User: The target is a histidine phosphatase superfamily (Branch 1) protein from Acidithrix.

Target sequence: MTASNLYLIRHAKAGERLHDSKDDQDRSLSAKGKLQAEMIAQHLGNRPINFLWASPYARAIETLTPLSTVSQKKIMIDRRIGEDASIKELDTFIEEVIHLEGEHAICSHGNIIPLILRLLERYSPDSIRCAKGSIYRVDLSKLEVEYLEFKVV

Starting nanobody, with both chains numbered sequentially: QVQLVESGGGLVQAGGSLRLSCAASESLSSLWYVGWFRQAPGPEREFVATISLLVGPTYYRNSVKGRFTISRDNAKNTVYLQMNNMKPEDTAVYYCAALRLDSTNTGGNYDYWGQGTQVTVSS

Co-folded model of the target and the binder:
């Protein structure tokens, strides 16, 4: 009746930011970032993930694109997990998600993932790691968190 | 714009084999994923298999694992679907689809689709 696992993903490496006034929201993954996104899909692609959630930033959506492709699940874009999201917005998102039965993959940003862990009471000072393309698996039935990051040569 | 042309469809008896080809109008090196989908009478179009042209992993619908193999030939700009031990339920129009490396904000949707090739498995 409630969510079982959340996979909290920091978007993969994006391309270089131009100095001018170009919109950061549309900045795409770098070549390295696409490799990181593929490793995420390889790791999660056989899991029974019911929902894919992405920040409205191109780099977050693109990080889930391989997983969406191989799992055939639509990416749900949600502003409440965007880089500029307030703690109130994030709290309302998490409250809705934890009451949707199944497993969820959530792609967001390096400043947001730790806040989600705090809201879920899974934050630890030793869990400050949040590499681009990393995965936190949160088991909602336990006080368990697992961290995984991929090295790209 | 990528054009995709499927070929190799036809009639096959149950237990038989068939190989589909998807020829791309441009180098496979510009593509991220190429996949196969199928449309049977009545139900929605369903995923069959896909290959990452960037990294190499392949992925399959559970009902075809061990029977179907997706592969590539870069020199011919072609992706193949080898279908072995075919069953009547494999009867469908098969579509090739591609996602380009430079696509953005597609939400996992394939950008380009072929016209389809009919595969019929007799019992």
């Amino acid at each position: 009746m409630t969510a079982s696992n959340l996979y909290l993903i920091r978007h993969a490496k994006a391309g270089e930011r131009l100095h001018d006034s170009k919109d950061d929201q549309d900045r795409s993954l770098s070549a390295k970032g696409k490799l990181q996104a593929e490793m995420i899909a390889q790791h999660l692609g056989n899991r029974p993930i019911n929902f894919l959630w992405a920040s409205p930033y191109a780099r977050a959506i693109e990080t889930l694109t391989p997983l969406s492709t191989v799992s055939q699940k639509k990416i749900m874009i949600d502003r409440r997990i965007g880089e500029d999201a307030s703690i109130k917005e994030l709290d309302t998102f998490i409250e809705e998600v934890i009451h949707l039965e199944g497993e969820h993959a959530i792609c967001s940003h390096g400043n947001i993932i730790p806040l989600i862990l705090r809201l879920l009471e899974r934050y630890s000072p030793d869990s400050i790691r949040c590499a681009k393309g990393s995965i936190y698996r949160v088991d909602l039935s336990k006080l368990e968190v697992e961290y995984l990051e991929f090295k790209v040569v | 714009q990528v054009q995709l042309v499927e070929s190799g469809g036809g009639l096959v008896q149950a237990g038989g084999s068939l190989r589909l080809s998807c020829a791309a109008s441009e180098s496979l090196s510009s593509l991220w994923y190429v996949g196969w989908f199928r449309q049977a009478p009545g139900p929605e179009r369903e995923f069959v298999a896909t290959i990452s042209l960037l990294v190499g992993p392949t992925y399959y619908r559970n009902s075809v694992k061990g029977r179907f193999t997706i592969s590539r030939d870069n020199a011919k700009n072609t992706v193949y679907l080898q279908m072995n031990n075919m069953k009547p339920e494999d009867t469908a129009v098969y579509y090739c689809a591609a996602l380009r490396l430079d696509s953005t904000n597609t939400g996992g949707n394939y950008d380009y689709w072929g016209q389809g090739t009919q595969v019929t498995v007799s019992s």

Expert: Every structure and outcome here is a prediction, and none rests on a binding measurement.

User: Gain, loss or no change from Y33H, in the binder's CDR1?

Expert: A large predicted loss. Tyr33 hydrogen-bonds to the target's Glu38 and packs against its Pro66 and Thr69, all in helices. With histidine, no reliable pose emerges. The smaller, more polar ring probably cannot cover the same surface.

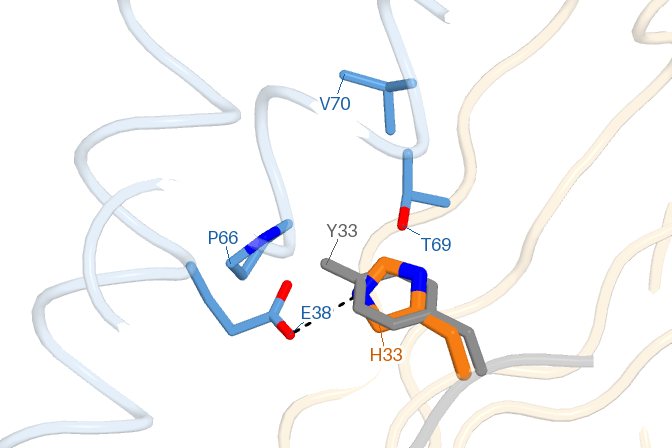
Y33H near the target's Glu38, Pro66, Thr69 and Val70, with the old side chain gray, the new one orange and target residues blue. Throughout, dashed lines are the polar contacts of just the one model drawn; the text follows the consensus of the predictions, so the two can differ.

User: Would V55N, in CDR2, bind better or worse than the running best?

Expert: Neither; predicted binding is about the same. Val55 rests against the target's Glu38, whereas asparagine leans on the neighboring Leu35. One contact replaces another, and the amide finds no hydrogen-bond partner on the target.

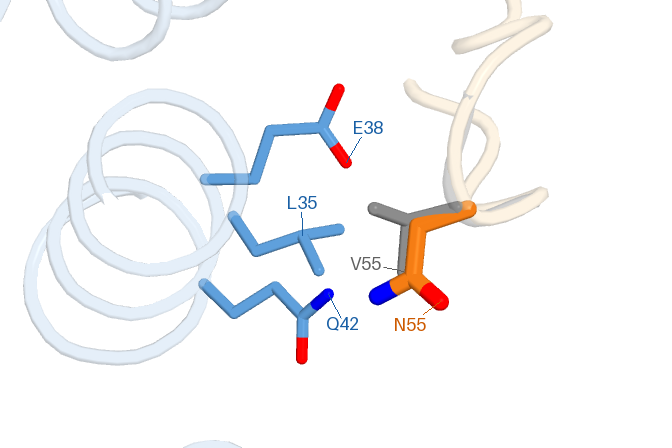
V55N with the target's Leu35, Glu38 and Gln42.

User: In what direction, if any, would Y59P in CDR2 move binding?

Expert: Sharply downward, by prediction. Tyr59 packs against the target's Val70, and the proline variant has no dependable pose. Proline removes the ring and constrains the backbone, and either could be responsible.

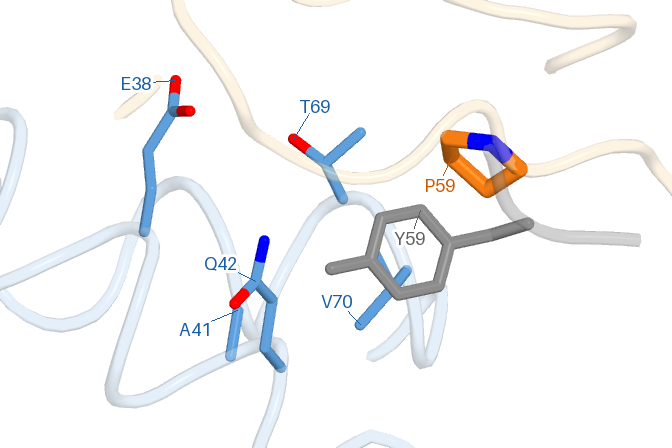
Y59P with the target's Glu38, Ala41, Gln42, Thr69 and Val70.

User: Is V55I a gain, a loss or no change?

Expert: Essentially no predicted change. Isoleucine lies against the target's Glu38 just as valine does, and the binder's Pro57 picks up a contact with the target's Gln42. Extra hydrophobic bulk seems to offer little beside a charged side chain.

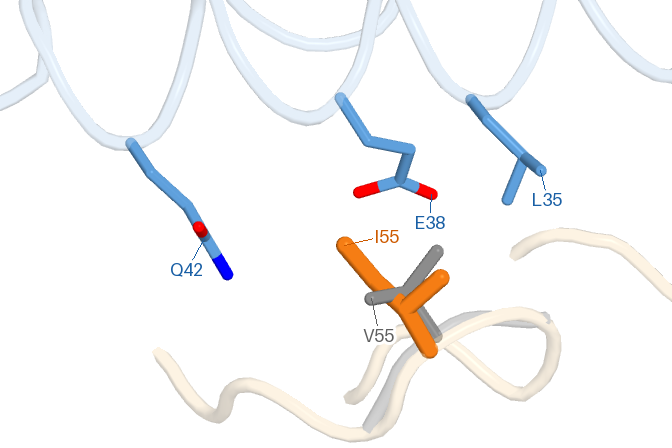
V55I beside the target's Leu35, Glu38 and Gln42.

User: Would T104D, in CDR3, bind better or worse?

Expert: Worse than the running best, in the prediction. Thr104 only grazes the target's Ser28 and Glu62, and aspartate keeps just the faint touch on Glu62. Bringing a negative charge near that glutamate may be the cost.

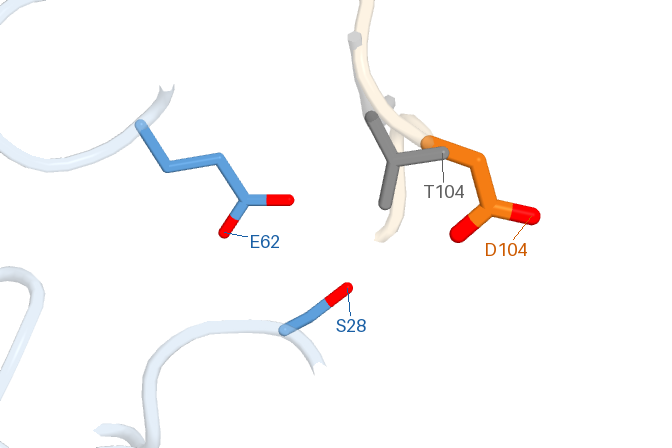
T104D with the target's Ser28 and Glu62.

User: Which way, if any, does T50V in CDR2 move binding?

Expert: Downward, as modelled. Thr50 brushes the target's Thr69, while valine packs against its Val70. The binder's Pro57 and Thr106 gain contacts with the target's Gln42 and Ile61, but Leu101 loses the target's Lys34. Valine swaps a hydroxyl for a methyl, and the added packing does not translate into a benefit.

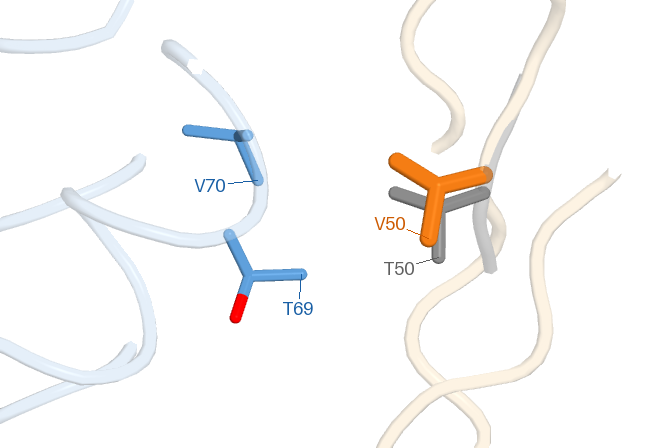
T50V with the target's Thr69 and Val70.

User: Gain, loss or no change from W32H, in CDR1?

Expert: No real change is predicted. Trp32 covers the target's Lys34, Thr65 and Pro66 and hydrogen-bonds to Glu38. Histidine keeps that bond but packs only against Glu38, and the pose shifts. The binder's Tyr33 and Thr50 reach the target's Val70, and Leu54 reaches Glu38. Meanwhile Tyr33 leaves Pro66, and Leu54 and Leu101 leave Lys34. The retained bond and new packing may offset the losses.

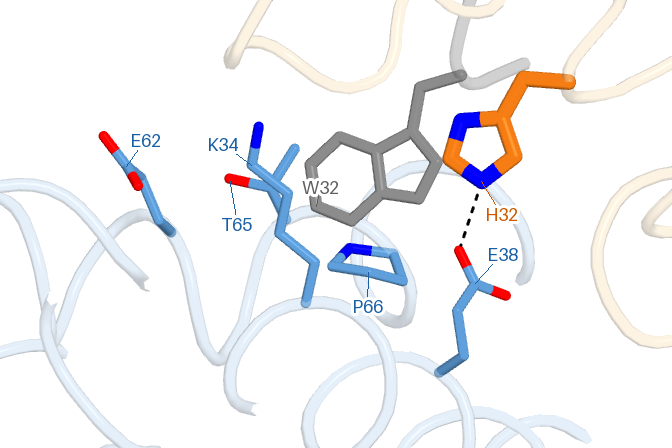
W32H among the target's Lys34, Glu38, Glu62, Thr65 and Pro66.

User: Would the T50S variant bind better or worse than the running best?

Expert: It is predicted to bind worse. Serine gives up threonine's light touch on the target's Thr69 and makes no lasting contact. Since valine also falls short, the position may need both threonine's methyl and its hydroxyl, though the contacts alone do not show why.

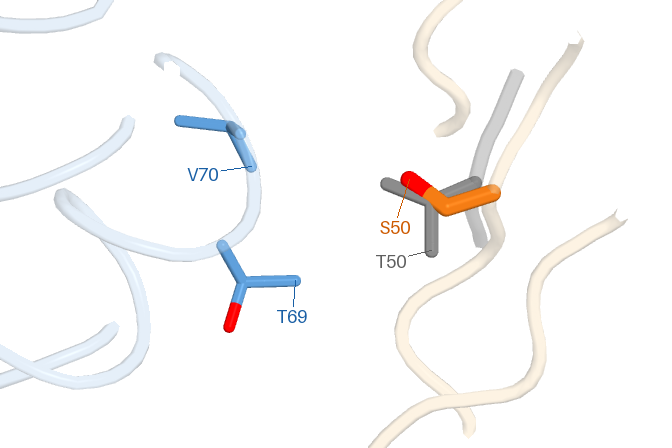
T50S near the target's Thr69 and Val70.

User: In what direction, if any, would Y33T move binding?

Expert: Steeply downward, according to the prediction. In place of tyrosine's contacts with the target's Glu38, Pro66 and Thr69, there is no trustworthy pose. Threonine has a hydroxyl too, but like histidine it lacks tyrosine's reach and breadth.

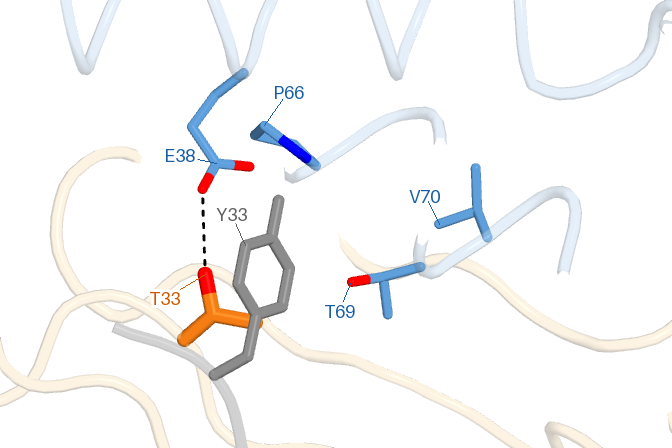
Y33T with the target's Glu38, Pro66, Thr69 and Val70.

User: Is Y110Q, in CDR3, a gain, a loss or no change?

Expert: A predicted loss. Tyr110 lies against the target's Thr69, and with glutamine the pose becomes uncertain. A flexible polar chain is probably a poor substitute for a flat ring on that helix.

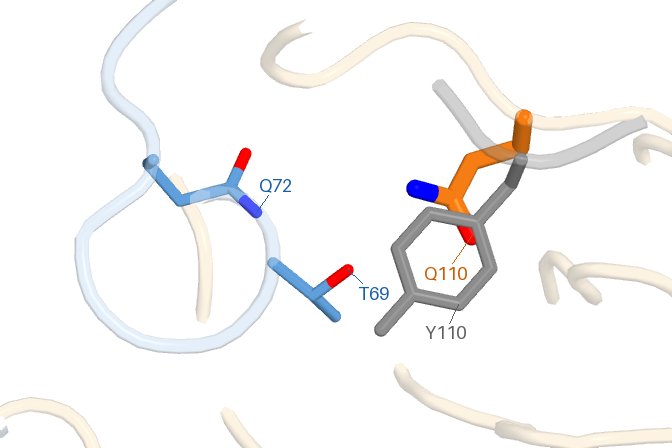
Y110Q with the target's Thr69 and Gln72.

User: Would V55S bind better or worse?

Expert: Far better, by prediction, so it becomes the running best. Where valine only packs against the target's Glu38, serine hydrogen-bonds to it, while the binder's Tyr33 gives up its own bond to that glutamate. The benefit could come from the hydroxyl or from the smaller size, since the bulkier asparagine and isoleucine bring no gain.

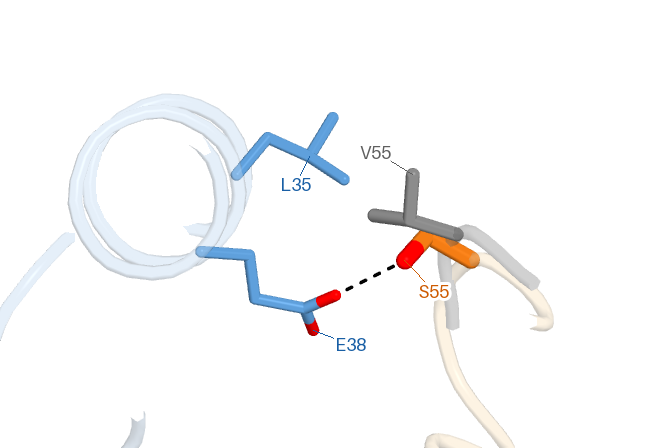
V55S with the target's Leu35 and Glu38.

User: With Ser55 in place, which way, if any, does Y59I move binding?

Expert: Far downward, as computed. Isoleucine keeps tyrosine's contact with the target's Val70 and adds Gln42, but the pose shifts. The binder's Phe47 moves from the target's Gln72 to Val70, Tyr33 packs against Glu38, and the Gly108 backbone bonds to Ser68. Taken with proline, this suggests that tyrosine's shape matters more than simply touching Val70.

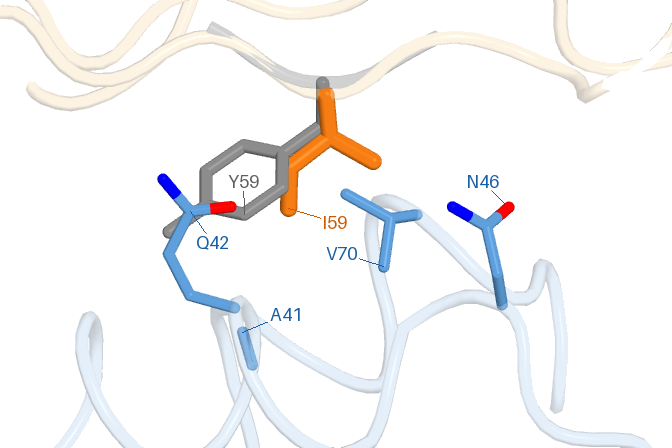
Y59I with the target's Ala41, Gln42, Asn46 and Val70, the old binder overlaid on the new pose.

User: Gain, loss or no change from G107D, in CDR3?

Expert: A predicted gain, and it joins V55S in the running best. Gly107 skims the target's Ile61, Ser68 and Ile75; aspartate skims Ser68, Lys73 and Lys74. The pose shifts, and the binder's Thr106 forms a backbone-to-backbone hydrogen bond with the target's Ile75, while Tyr33 gains Val70 and Pro57 gains Gln42. The negative charge may suit the lysine-bearing loop, but no salt bridge appears, so the benefit may be indirect.

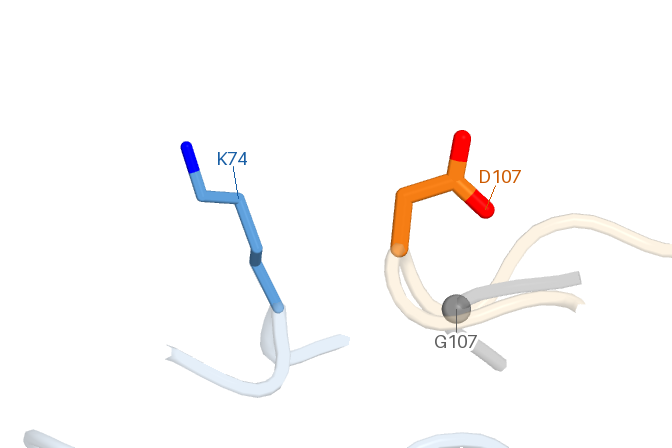
G107D near the target's Lys74, the old binder overlaid on the new pose.

User: Would S55A bind better or worse than this running best?

Expert: Neither; the predictions are about level, and serine stays. Alanine replaces the hydrogen bond to the target's Glu38 with simple packing, and the binder's Leu54 loses its contact with that residue. The bond thus looks dispensable, and small size is the likelier reason for serine's advantage over valine.

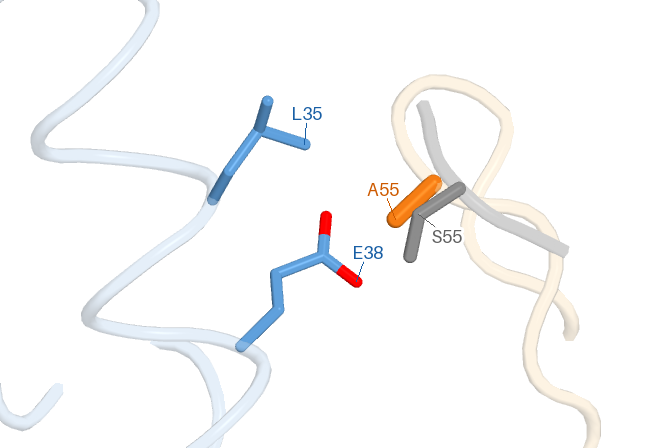
S55A beside the target's Leu35 and Glu38.

User: In what direction, if any, would T106P in CDR3 move binding?

Expert: Strongly downward, in the prediction. Thr106 pairs its backbone with the target's Ile75, whereas proline merely packs against Ile61. The binder also loses the Gly108 bond to the target's Ser68, the Tyr33 contact with Val70 and the Pro57 contact with Gln42. Proline has no backbone NH and restricts the loop, which plausibly breaks the pairing.

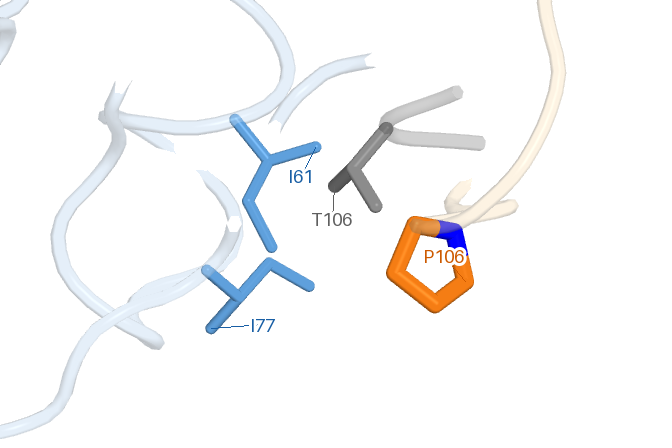
T106P with the target's Ile61 and Ile77, the old binder overlaid on the new pose.

User: Is Y33M a gain, a loss or no change?

Expert: A large modelled loss. Tyr33 now spans the target's Pro66, Thr69 and Val70, and methionine keeps only Pro66. The pose shifts: the binder's Trp32 trades the target's Thr65 for Ala37, Phe37 loses Gln72, and Leu54 loses Glu38. New hydrogen bonds from the binder's Arg61 to Gln72 and Tyr110 to Thr69 do not compensate. As with histidine and threonine, the missing feature seems to be the broad ring.

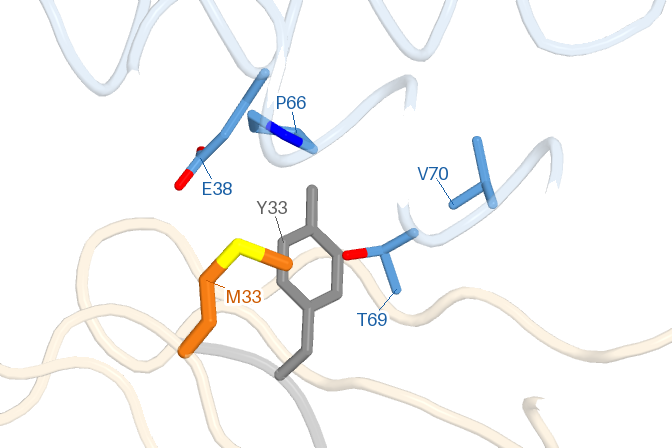
Y33M with the target's Glu38, Pro66, Thr69 and Val70.

User: Would P57F, in CDR2, bind better or worse?

Expert: Neither; it is expected to bind about as well. Pro57 touches the target's Gln42, and phenylalanine extends that to Glu38 and Met39. However, the binder's Tyr33 loses the target's Val70 and Leu54 loses Glu38, so the changes may cancel.

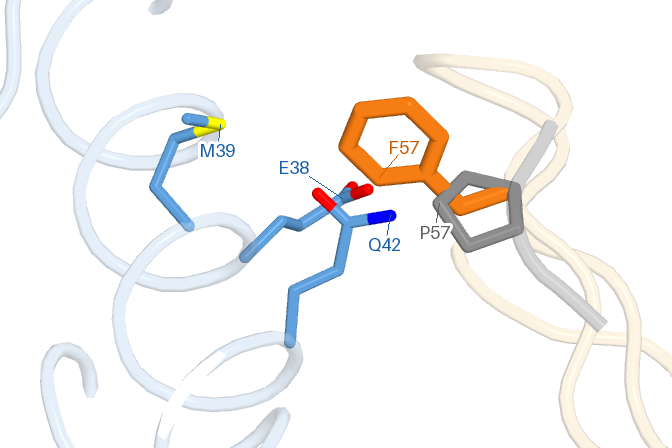
P57F with the target's Glu38, Met39 and Gln42.

User: Which way, if any, does Y110R move binding?

Expert: A long way downward, as predicted. Tyrosine's packing against the target's Thr69 disappears, and arginine finds no stable partner. The binder's Thr106 also loses its backbone bond to the target's Ile75, Tyr33 loses Val70, and Pro57 loses Gln42. Together with glutamine, this suggests the ring helps keep CDR3 seated.

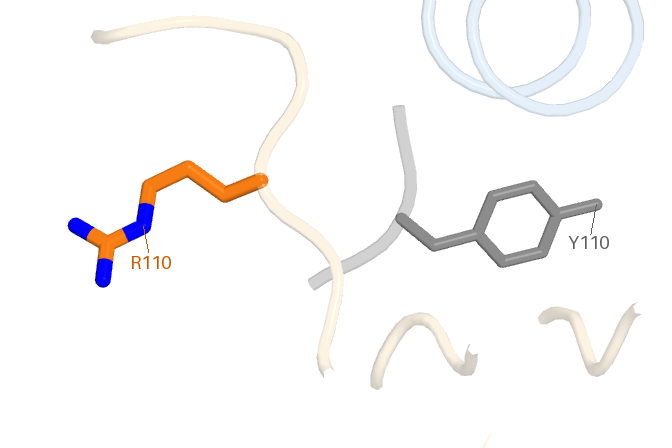
Y110R, the old binder overlaid on the new pose, with no target residue close enough to be drawn.

User: Which design is best overall?

Expert: V55S+G107D, which has a confidently modelled interface and is predicted to bind far better than the starting nanobody.

Its sequence is: QVQLVESGGGLVQAGGSLRLSCAASESLSSLWYVGWFRQAPGPEREFVATISLLSGPTYYRNSVKGRFTISRDNAKNTVYLQMNNMKPEDTAVYYCAALRLDSTNTDGNYDYWGQGTQVTVSS

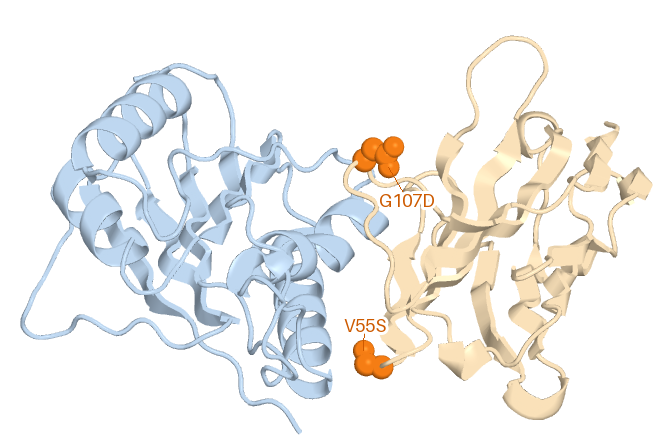
The whole final complex, target pale blue and binder pale orange, with the side chains changed by V55S+G107D as orange spheres.

User: What does this target want from a binder?

Expert: The predictions favor tyrosines at binder positions 33, 59 and 110, covering the target's helical patch of Pro66, Thr69 and Val70. Every replacement tried there loses ground. The framework's Phe37 and Phe47 pack beside them on the target's Gln72, though neither is varied.

Around the target's Glu38, the binder's Trp32, Ser52 and Ser55 supply hydrogen bonds, with Leu54 and Leu101 against the nearby Lys34. Position 55 does best when small, as serine or alanine. Position 32 tolerates histidine and position 57 phenylalanine, without benefit, while position 50 prefers threonine to valine or serine.

In CDR3, the predictions favor aspartate at 107 near the target's Lys73 and Lys74, and a backbone able to bond from Thr106 to the target's Ile75 and from Gly108 to its Ser68 and Gln72. They argue against proline at 106, aspartate at 104 near the target's Glu62, and giving up a central tyrosine for contacts elsewhere.